The target is EARP and GARP complex-interacting protein 1.

Target sequence: IQVYCIENAHGQLVRDLDFNPNKQYYLASCGDDCKVKFWDTRNVTEPVKTLEEHSHWVWNVRYNHSHDQLVLTGSSDSRVILSNMVSISSEPFGHLVDDDDVSDQEDHQPEEKSKEPLQDNVIATYEEHEDSVYAVEWSSADPWLFASLSYDGRLVINRVPRALKYHILL

Starting minibinder sequence: GIQRYEWEEGDTLFRVSMLREGESVVIRIIVWDKVGDNVYPIDDIIIEVPASLESVVVDFAGYRFDIRLN

Here is the predicted structure of the unmutated complex.
Amino acid sequence: IQVYCIENAHGQLVRDLDFNPNKQYYLASCGDDCKVKFWDTRNVTEPVKTLEEHSHWVWNVRYNHSHDQLVLTGSSDSRVILSNMVSISSEPFGHLVDDDDVSDQEDHQPEEKSKEPLQDNVIATYEEHEDSVYAVEWSSADPWLFASLSYDGRLVINRVPRALKYHILL
Amino acid sequence: GIQRYEWEEGDTLFRVSMLREGESVVIRIIVWDKVGDNVYPIDDIIIEVPASLESVVVDFAGYRFDIRLN
């Protein structure tokens, strides 16, 4: 049975979709219009976010199974892109830090501890492949591990950069 | 022939193989973790291989090895 339909989600063929593992109603899609779009399925008239980082067909989009701000895409432009979509994730401010710092401000550093929401950005672009990236997949047991396969005949296994891993965990 | 490669990193063991599943050819990456005195599989990563590829070079952390279907 059909539950809902996103009409004209992409300007050309839709290649893949993936549901956010931590936020009900949210999914990502990608296609031959070189775009990755993010949707709230309760109101599908417009995407909540659109990425235009690839220069060719986007074959796959995959949320990290644990940290839904991490999104992996693979494209015919031969690149795998790891994006931080924190603004539409289940933790848009990142890790909450204590901060009843507050009024007893005797320490003299009033400038730092800004609690701004984390902004979306491209974390890394992997250019190890020499032909269209056919598939990307996260490990479900090691959330920092992923693999990509290309028509260049290579399966490349990569990790999220260590510095970012610890930044997310802390 | 059928080839598989195994390696480990810390307390995590990996195995990669190429095999036929039904009418498709897949690469399966199996990850195990140690828990106490036991080794448990904790995940499968399965990637379907295009029909045009009979073998694949696996590239991980600077290591390279060929894998193919028997």

None of these binders has been made or assayed; all structures and binding effects are computed predictions.

## Design 1

The starting binder, which serves as the current lead, receives Glu23Asp/Pro41Lys/Asp59Glu. Glu23 and Pro41 make no stable target contact. Asp59, on strand 5, forms a salt bridge with target Arg154, rests against Val156 and pairs with the backbone of Leu155 and Ile157. With these mutations, the binder is predicted to hold the target far less firmly. No reliable binding orientation emerges, so the cause is unclear.

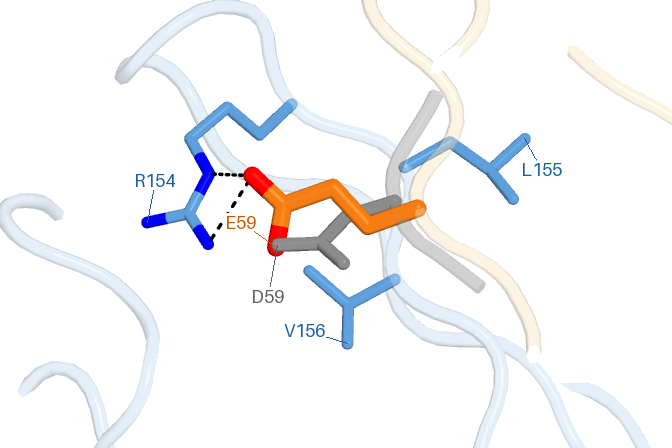
Asp59Glu beside target Arg154, Leu155 and Val156, with the old side chain gray, the new one orange and target residues blue. Here and below, any dashes link polar atoms that lie close in one sampled model; the text goes by what most predictions agree on, which may be fewer bonds.

## Design 2

Pro41Lys/Ile42Met/Asp59Glu repeats two of those mutations and replaces Ile42, which lies against target Ala141. The variant behaves in the model as a severely compromised binder. It docks differently, with none of the new residues in steady contact, and their separate effects cannot be resolved.

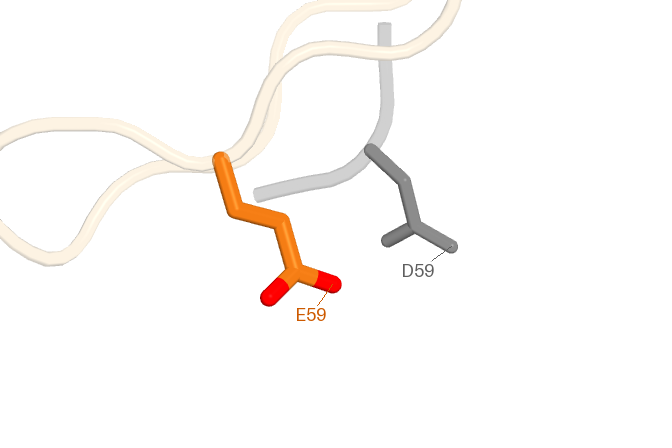
Asp59Glu, with the two binders superimposed.

## Design 3

In Glu23Asp/Asp33Asn/Val57Thr, the only interface residue replaced is Val57, whose backbone hydrogen-bonds to target Gly153 and Leu155. Introduced into the current lead, the set produces a predicted loss in binding. The binder relocates and these bonds disappear. Threonine can make the same backbone bonds, so the contacts offer no explanation.

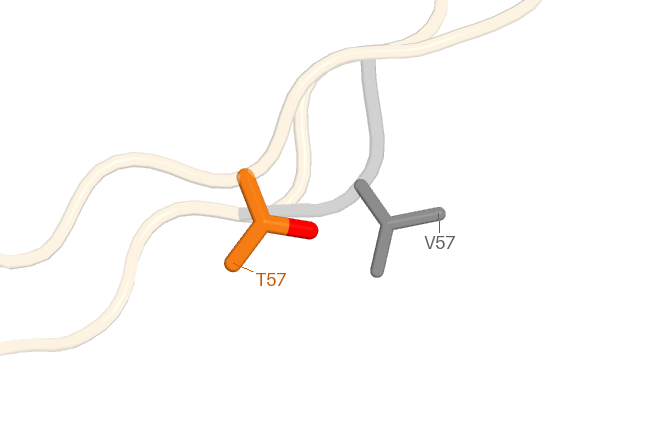
Val57Thr in an overlay of the two binders.

## Design 4

Asp43Gln/Ile45Leu/Ser52Gly alters strand 4 and the following loop. Asp43 hydrogen-bonds to the target's Ser139–Ala141 loop, Ile45 rests on target Ser139, and Ser52 grazes target Tyr151. The computed effect is to reduce binding. All three positions disengage as the binder reorients. Losing a short carboxylate suited to hydroxyl and backbone donors may contribute.

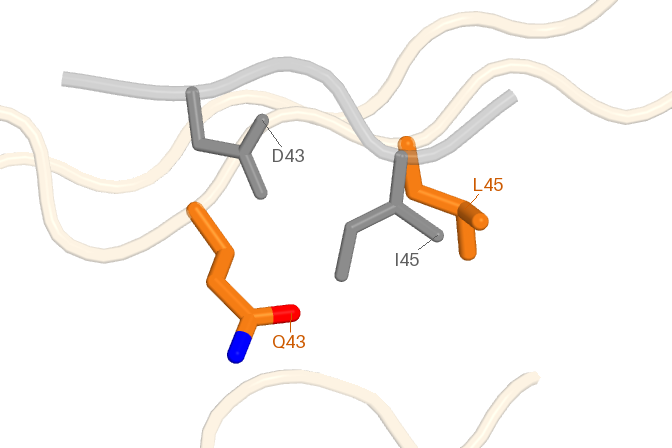
Asp43Gln and Ile45Leu, with the binders overlaid.

## Design 5

Pro41Lys/Val57Thr/Asp59Glu replaces the noncontacting Pro41 together with Val57 and Asp59, which pair with the target's Gly153–Ile157 strand. Under these mutations, the interface is predicted to become stronger, and this design becomes the current lead.

The backbone pairing survives, and Glu59 keeps the salt bridge while also packing against target Arg154, plausibly through its extra methylene. Lys41 makes no steady contact. Each mutation has already appeared in a poorer design, so the combination seems to matter.

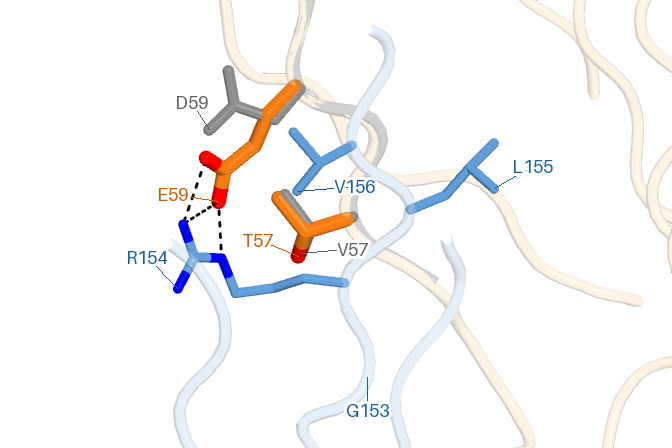
Asp59Glu and Val57Thr alongside target Gly153, Arg154, Leu155 and Val156.

## Design 6

Glu23Asp alone shortens a loop residue that has no lasting target contact. Predicted engagement of the target persists essentially unchanged, and the mutation is not kept. Asp23 likewise stays out of the interface. This variant differs from design 1 only by Thr57, which suggests that threonine matters in this background, although its backbone bonds do not reveal why.

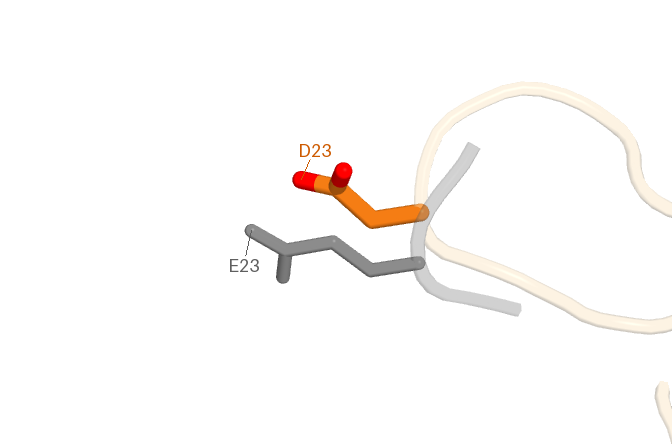
Close-up of Glu23Asp.

## Design 7

Glu9Leu/Thr57Val/Glu59Asp reverts both strand-pairing positions and replaces Glu9, the salt-bridge partner of target Arg159. With these changes, the binder is expected to hold the target much less firmly. It docks another way, with all three positions disengaged. The lost charge, the reversions or both could be responsible.

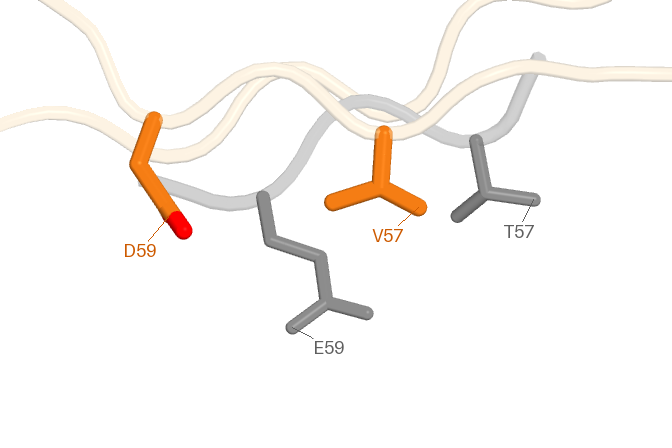
Glu59Asp and Thr57Val, with the binders superimposed.

## Design 8

Glu9Asp/Asp43Tyr/Pro50Met changes the residues that meet, respectively, target Arg159, the Ser139–Ala141 loop and the aromatic pair Tyr134 and Tyr151. The variant is modelled as a greatly compromised binder, with no dependable placement on the target. A bulky tyrosine may be unable to reproduce the hydrogen bonds of Asp43, though its effect is not isolated.

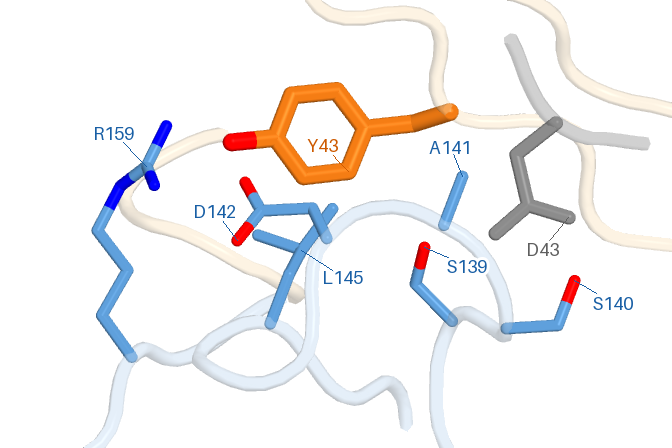
Asp43Tyr overlaid on the lead's complex, near target Ser139–Asp142, Leu145 and Arg159.

## Design 9

Ile42Met alone changes the side chain lying against target Ala141. Introduced into the current lead, it produces a large loss in predicted binding. The binder reorients and Met42 finds no stable partner. Both residues are hydrophobic, so isoleucine's branched shape or its preference for strands is probably what counts.

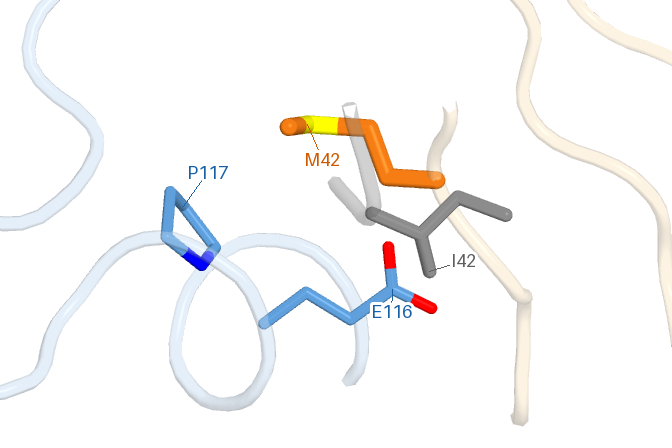
Ile42Met with the binders overlaid, near target Glu116 and Pro117.

## Design 10

Leu53Thr replaces a loop leucine that covers target Gly153. Its modelled effect is to reduce binding sharply. The docking changes and Thr53 makes no steady contact. Glycine leaves the target backbone exposed, and a shorter, more polar side chain may cover it poorly.

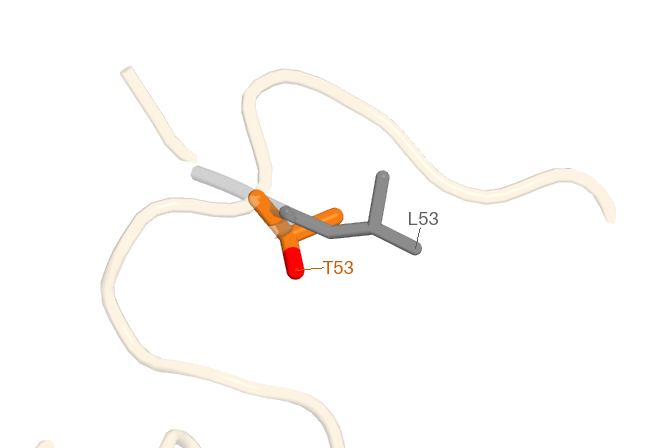
Leu53Thr in a superposition of the two binders.

## Design 11

Glu9Asp/Glu48Ile/Val58Ile involves the salt bridge to target Arg159, the glancing contact of Glu48 with target Tyr134 and Leu149, and the packing of Val58 against target Leu155. Under these mutations, the computed interface becomes far weaker. In the rearranged complex, Asp9 and Ile58 are disengaged and Ile48 only brushes target Tyr166. No single mutation can be blamed.

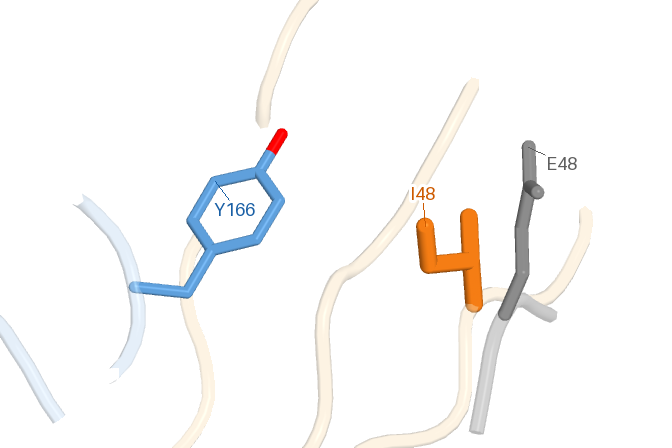
Glu48Ile near target Tyr166, with the binders overlaid.

## Design 12

Ile42Trp/Ser55His/Thr57Val enlarges Ile42, next to target Ala141, and Ser55, which skims target Gly153, while reverting the strand-pairing Thr57. Predicted engagement wanes markedly. Val57 keeps the backbone bonds, but Trp42 and His55 only graze those same neighbours. Binder Ile45 gains target Ala147, whereas binder Trp7, Glu9 and Phe14 lose target Ile157, Arg159 and Leu145, respectively. Tryptophan's bulk and the removal of Thr57 are both plausible causes.

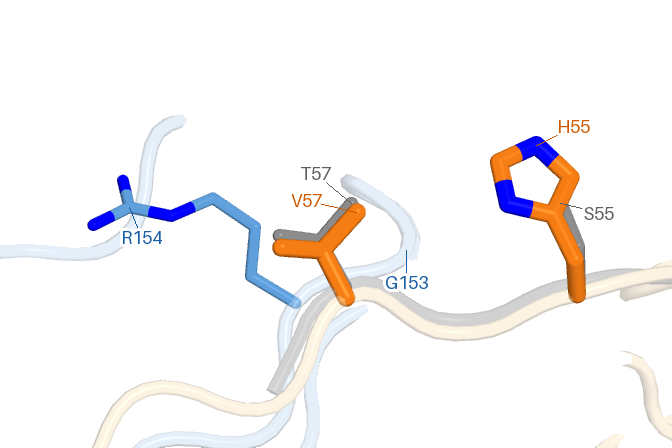
Thr57Val and Ser55His beside target Gly153 and Arg154.

## Design 13

Ile27Gln replaces a strand 3 residue in contact with target Leu155. With glutamine here, the binder is predicted to hold the target far less firmly, and no well-defined complex results. A polar amide is probably costly in this hydrophobic setting and may also disturb the binder's own core.

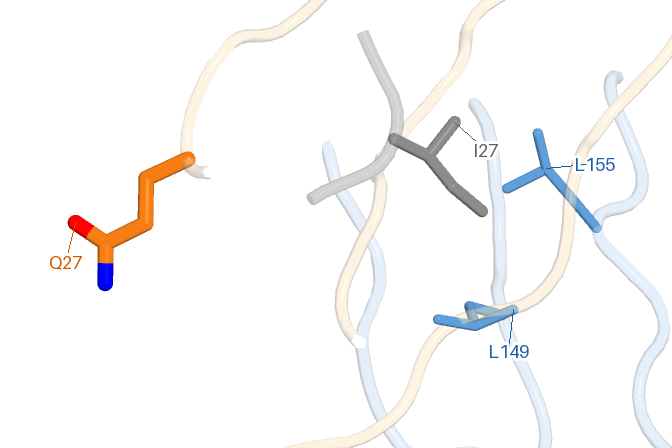
Ile27Gln overlaid on the lead's complex, near target Leu149 and Leu155.

## Design 14

Phe14Met/Ile47Leu/Leu53Tyr alters three packing residues: Phe14 meets target Leu145, Ile47 lies across target Glu137, Ala147 and Leu149, and Leu53 covers target Gly153. The variant behaves computationally as a much poorer binder. It sits differently and retains none of these contacts, suggesting that shape matters as well as hydrophobicity at one or more of the sites.

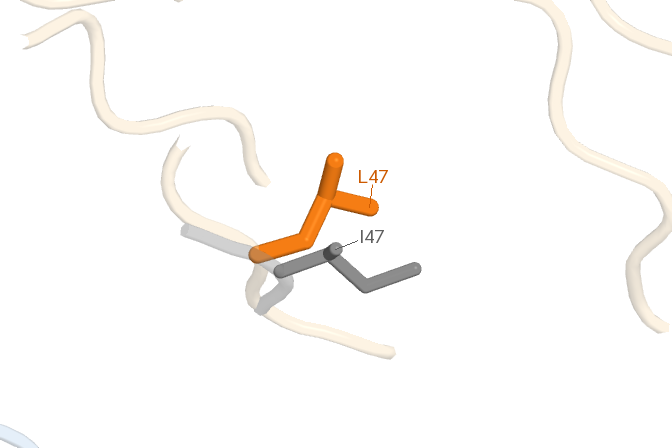
Ile47Leu, with the binders superimposed.

## Design 15

Ile45Glu places a charge where isoleucine rests on target Ser139. Introduced into the current lead, it produces a loss in computed binding. The binder moves and Glu45 has no steady partner. Although serine is polar, the nearby target Ala147 is not, and partly burying a carboxylate there is probably unfavorable.

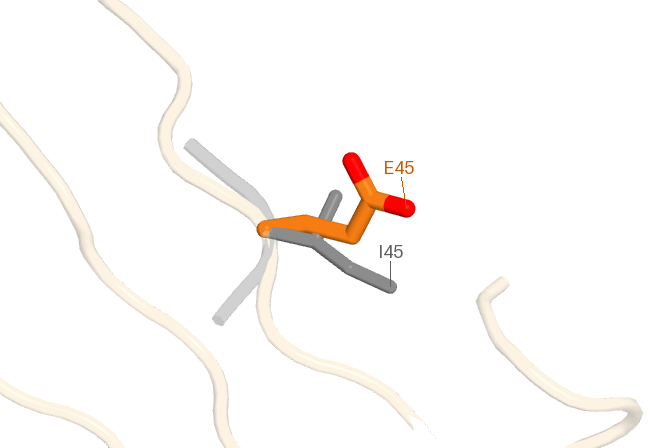
Ile45Glu in an overlay of the two binders.

## Design 16

Phe60Ile replaces an aromatic ring on strand 5 that touches target Leu145 and Ile157. Its predicted effect is to boost binding, and this design becomes the current lead.

Ile60 keeps the contact with Ile157. Binder Lys41 now reaches target Ala141, and the backbone of binder Asp44 hydrogen-bonds to target Ser139 and Ser140. The contacts of binder Trp7, Glu9 and Phe14 are lost, and Glu59 retains only its backbone pairing with target Leu155. The smaller side chain may let the binder settle closer to the serine loop, outweighing those losses.

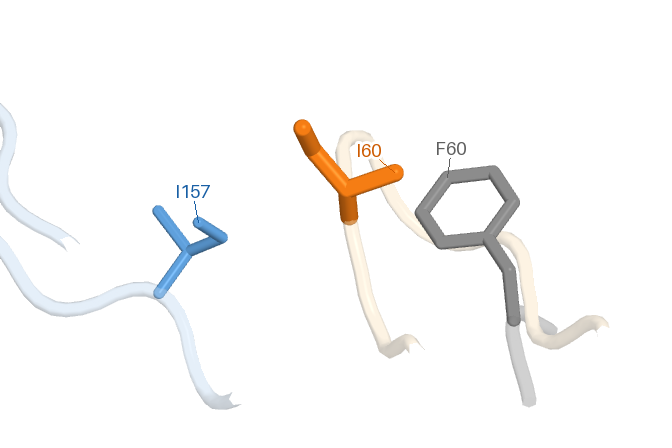
Phe60Ile beside target Ile157, with the binders overlaid.

## Design 17

Asp44Leu replaces a residue that bonds through its backbone to target Ser139 and Ser140, bonds through its side chain to Ser140, and touches Ala141. Under this mutation, the interface is expected to become much weaker. The binder cannot be placed reliably. Leucine has no side-chain hydrogen-bond acceptor, so the carboxylate probably helps secure this loop.

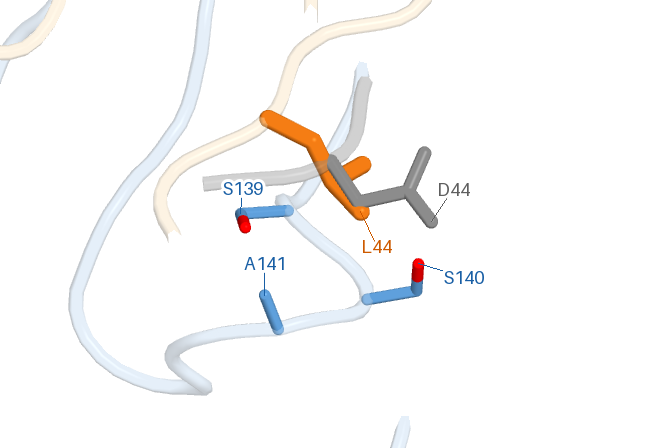
Asp44Leu overlaid on the lead's complex, beside target Ser139, Ser140 and Ala141.

## Design 18

Thr57Glu/Glu59Asp/Ile60Phe alters strand 5, where Thr57 pairs with target Gly153 and Leu155, Glu59 pairs with Leu155, and Ile60 touches target Ile157. Modelled engagement wanes steeply. Glu57 gains a salt bridge to target Arg154, and Asp59 adds contacts with target Val156 and Ile157, but the binder shifts. Lys41 leaves target Ala141 and Asp44 loses backbone bonds to the serine loop. The restored phenylalanine, still against Ile157, may be undoing the fit seen in design 16.

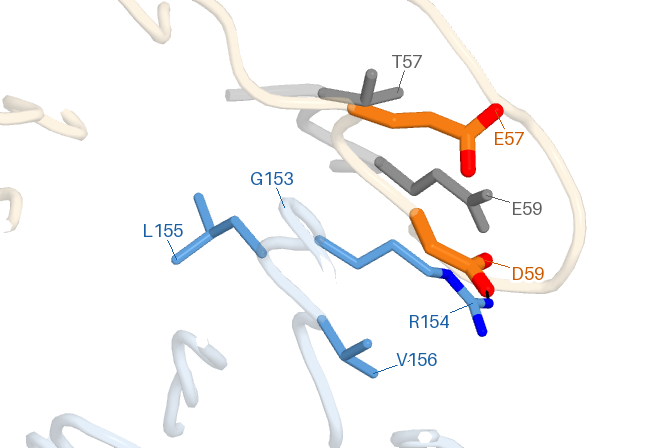
Glu59Asp and Thr57Glu alongside target Gly153, Arg154, Leu155 and Val156.

## Design 19

Asp43Arg reverses the charge of a residue that hydrogen-bonds to target Ser139 and lies against Leu145. With arginine, the binder is predicted to hold the target far less firmly. It docks differently, leaving Arg43 without stable contact. The site probably prefers a short, acidic side chain, consistent with the designs containing glutamine or tyrosine here.

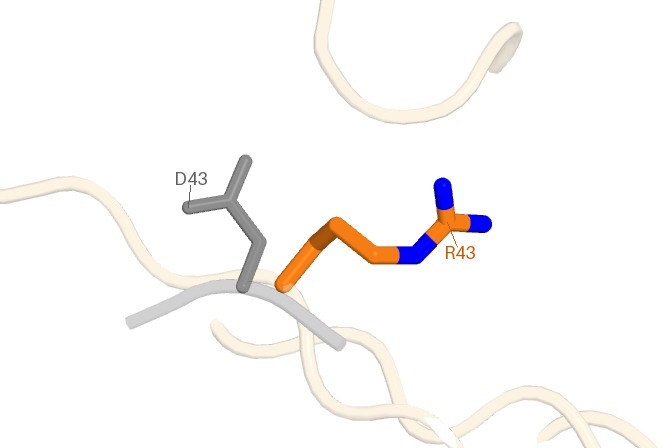
Asp43Arg, with the binders superimposed.

## What the predictions favor

The best design overall is design 16, which carries Pro41Lys/Val57Thr/Asp59Glu/Phe60Ile. It is predicted to bind far better than the starting binder, and its interface is modelled with confidence.

Final sequence: GIQRYEWEEGDTLFRVSMLREGESVVIRIIVWDKVGDNVYKIDDIIIEVPASLESVTVEIAGYRFDIRLN

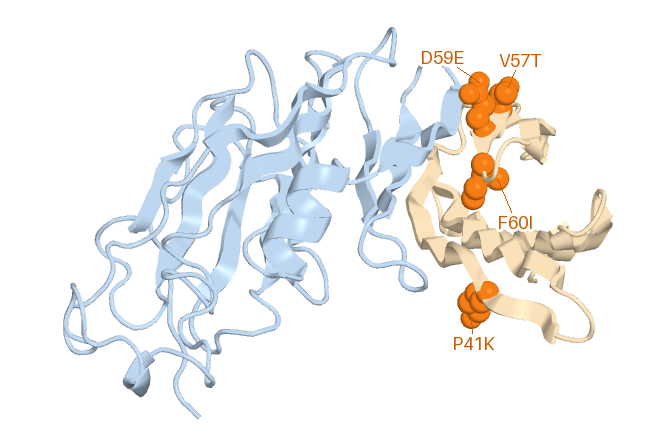
The final complex, with the target pale blue, the binder pale orange and side chains that differ from the start as orange spheres.

The predictions favor a binder that grips the target's Gly153–Ile157 strand and Ser139–Ala141 loop together. On binder strand 5, positions 57 and 59 supply backbone pairing, with threonine and glutamate the best combination tried. Aliphatic Val56, Val58 and Ile60 cover target Leu149, Leu155 and Ile157, and isoleucine is preferred to phenylalanine at position 60.

On binder strand 4, the short carboxylates of Asp43 and Asp44 suit the target serines, while Lys41 rests against target Ala141. Nonpolar Ile45, Ile47 and Val49 cover the surface around target Ala147 and Leu149, and Pro50 meets target Tyr134 and Tyr151. Binder Ile27, Ile42 and Leu53 also seem worth retaining, since single substitutions at each sharply weaken predicted binding in the earlier lead.

The predictions argue against glutamine at binder position 27, an acidic residue at 45, and larger replacements for the aspartates at 43 and 44. Salt bridges to target Arg154 and Arg159 appear dispensable, and the models favor preserving backbone pairing, close hydrophobic fit and the hydrogen bonds to the serine loop.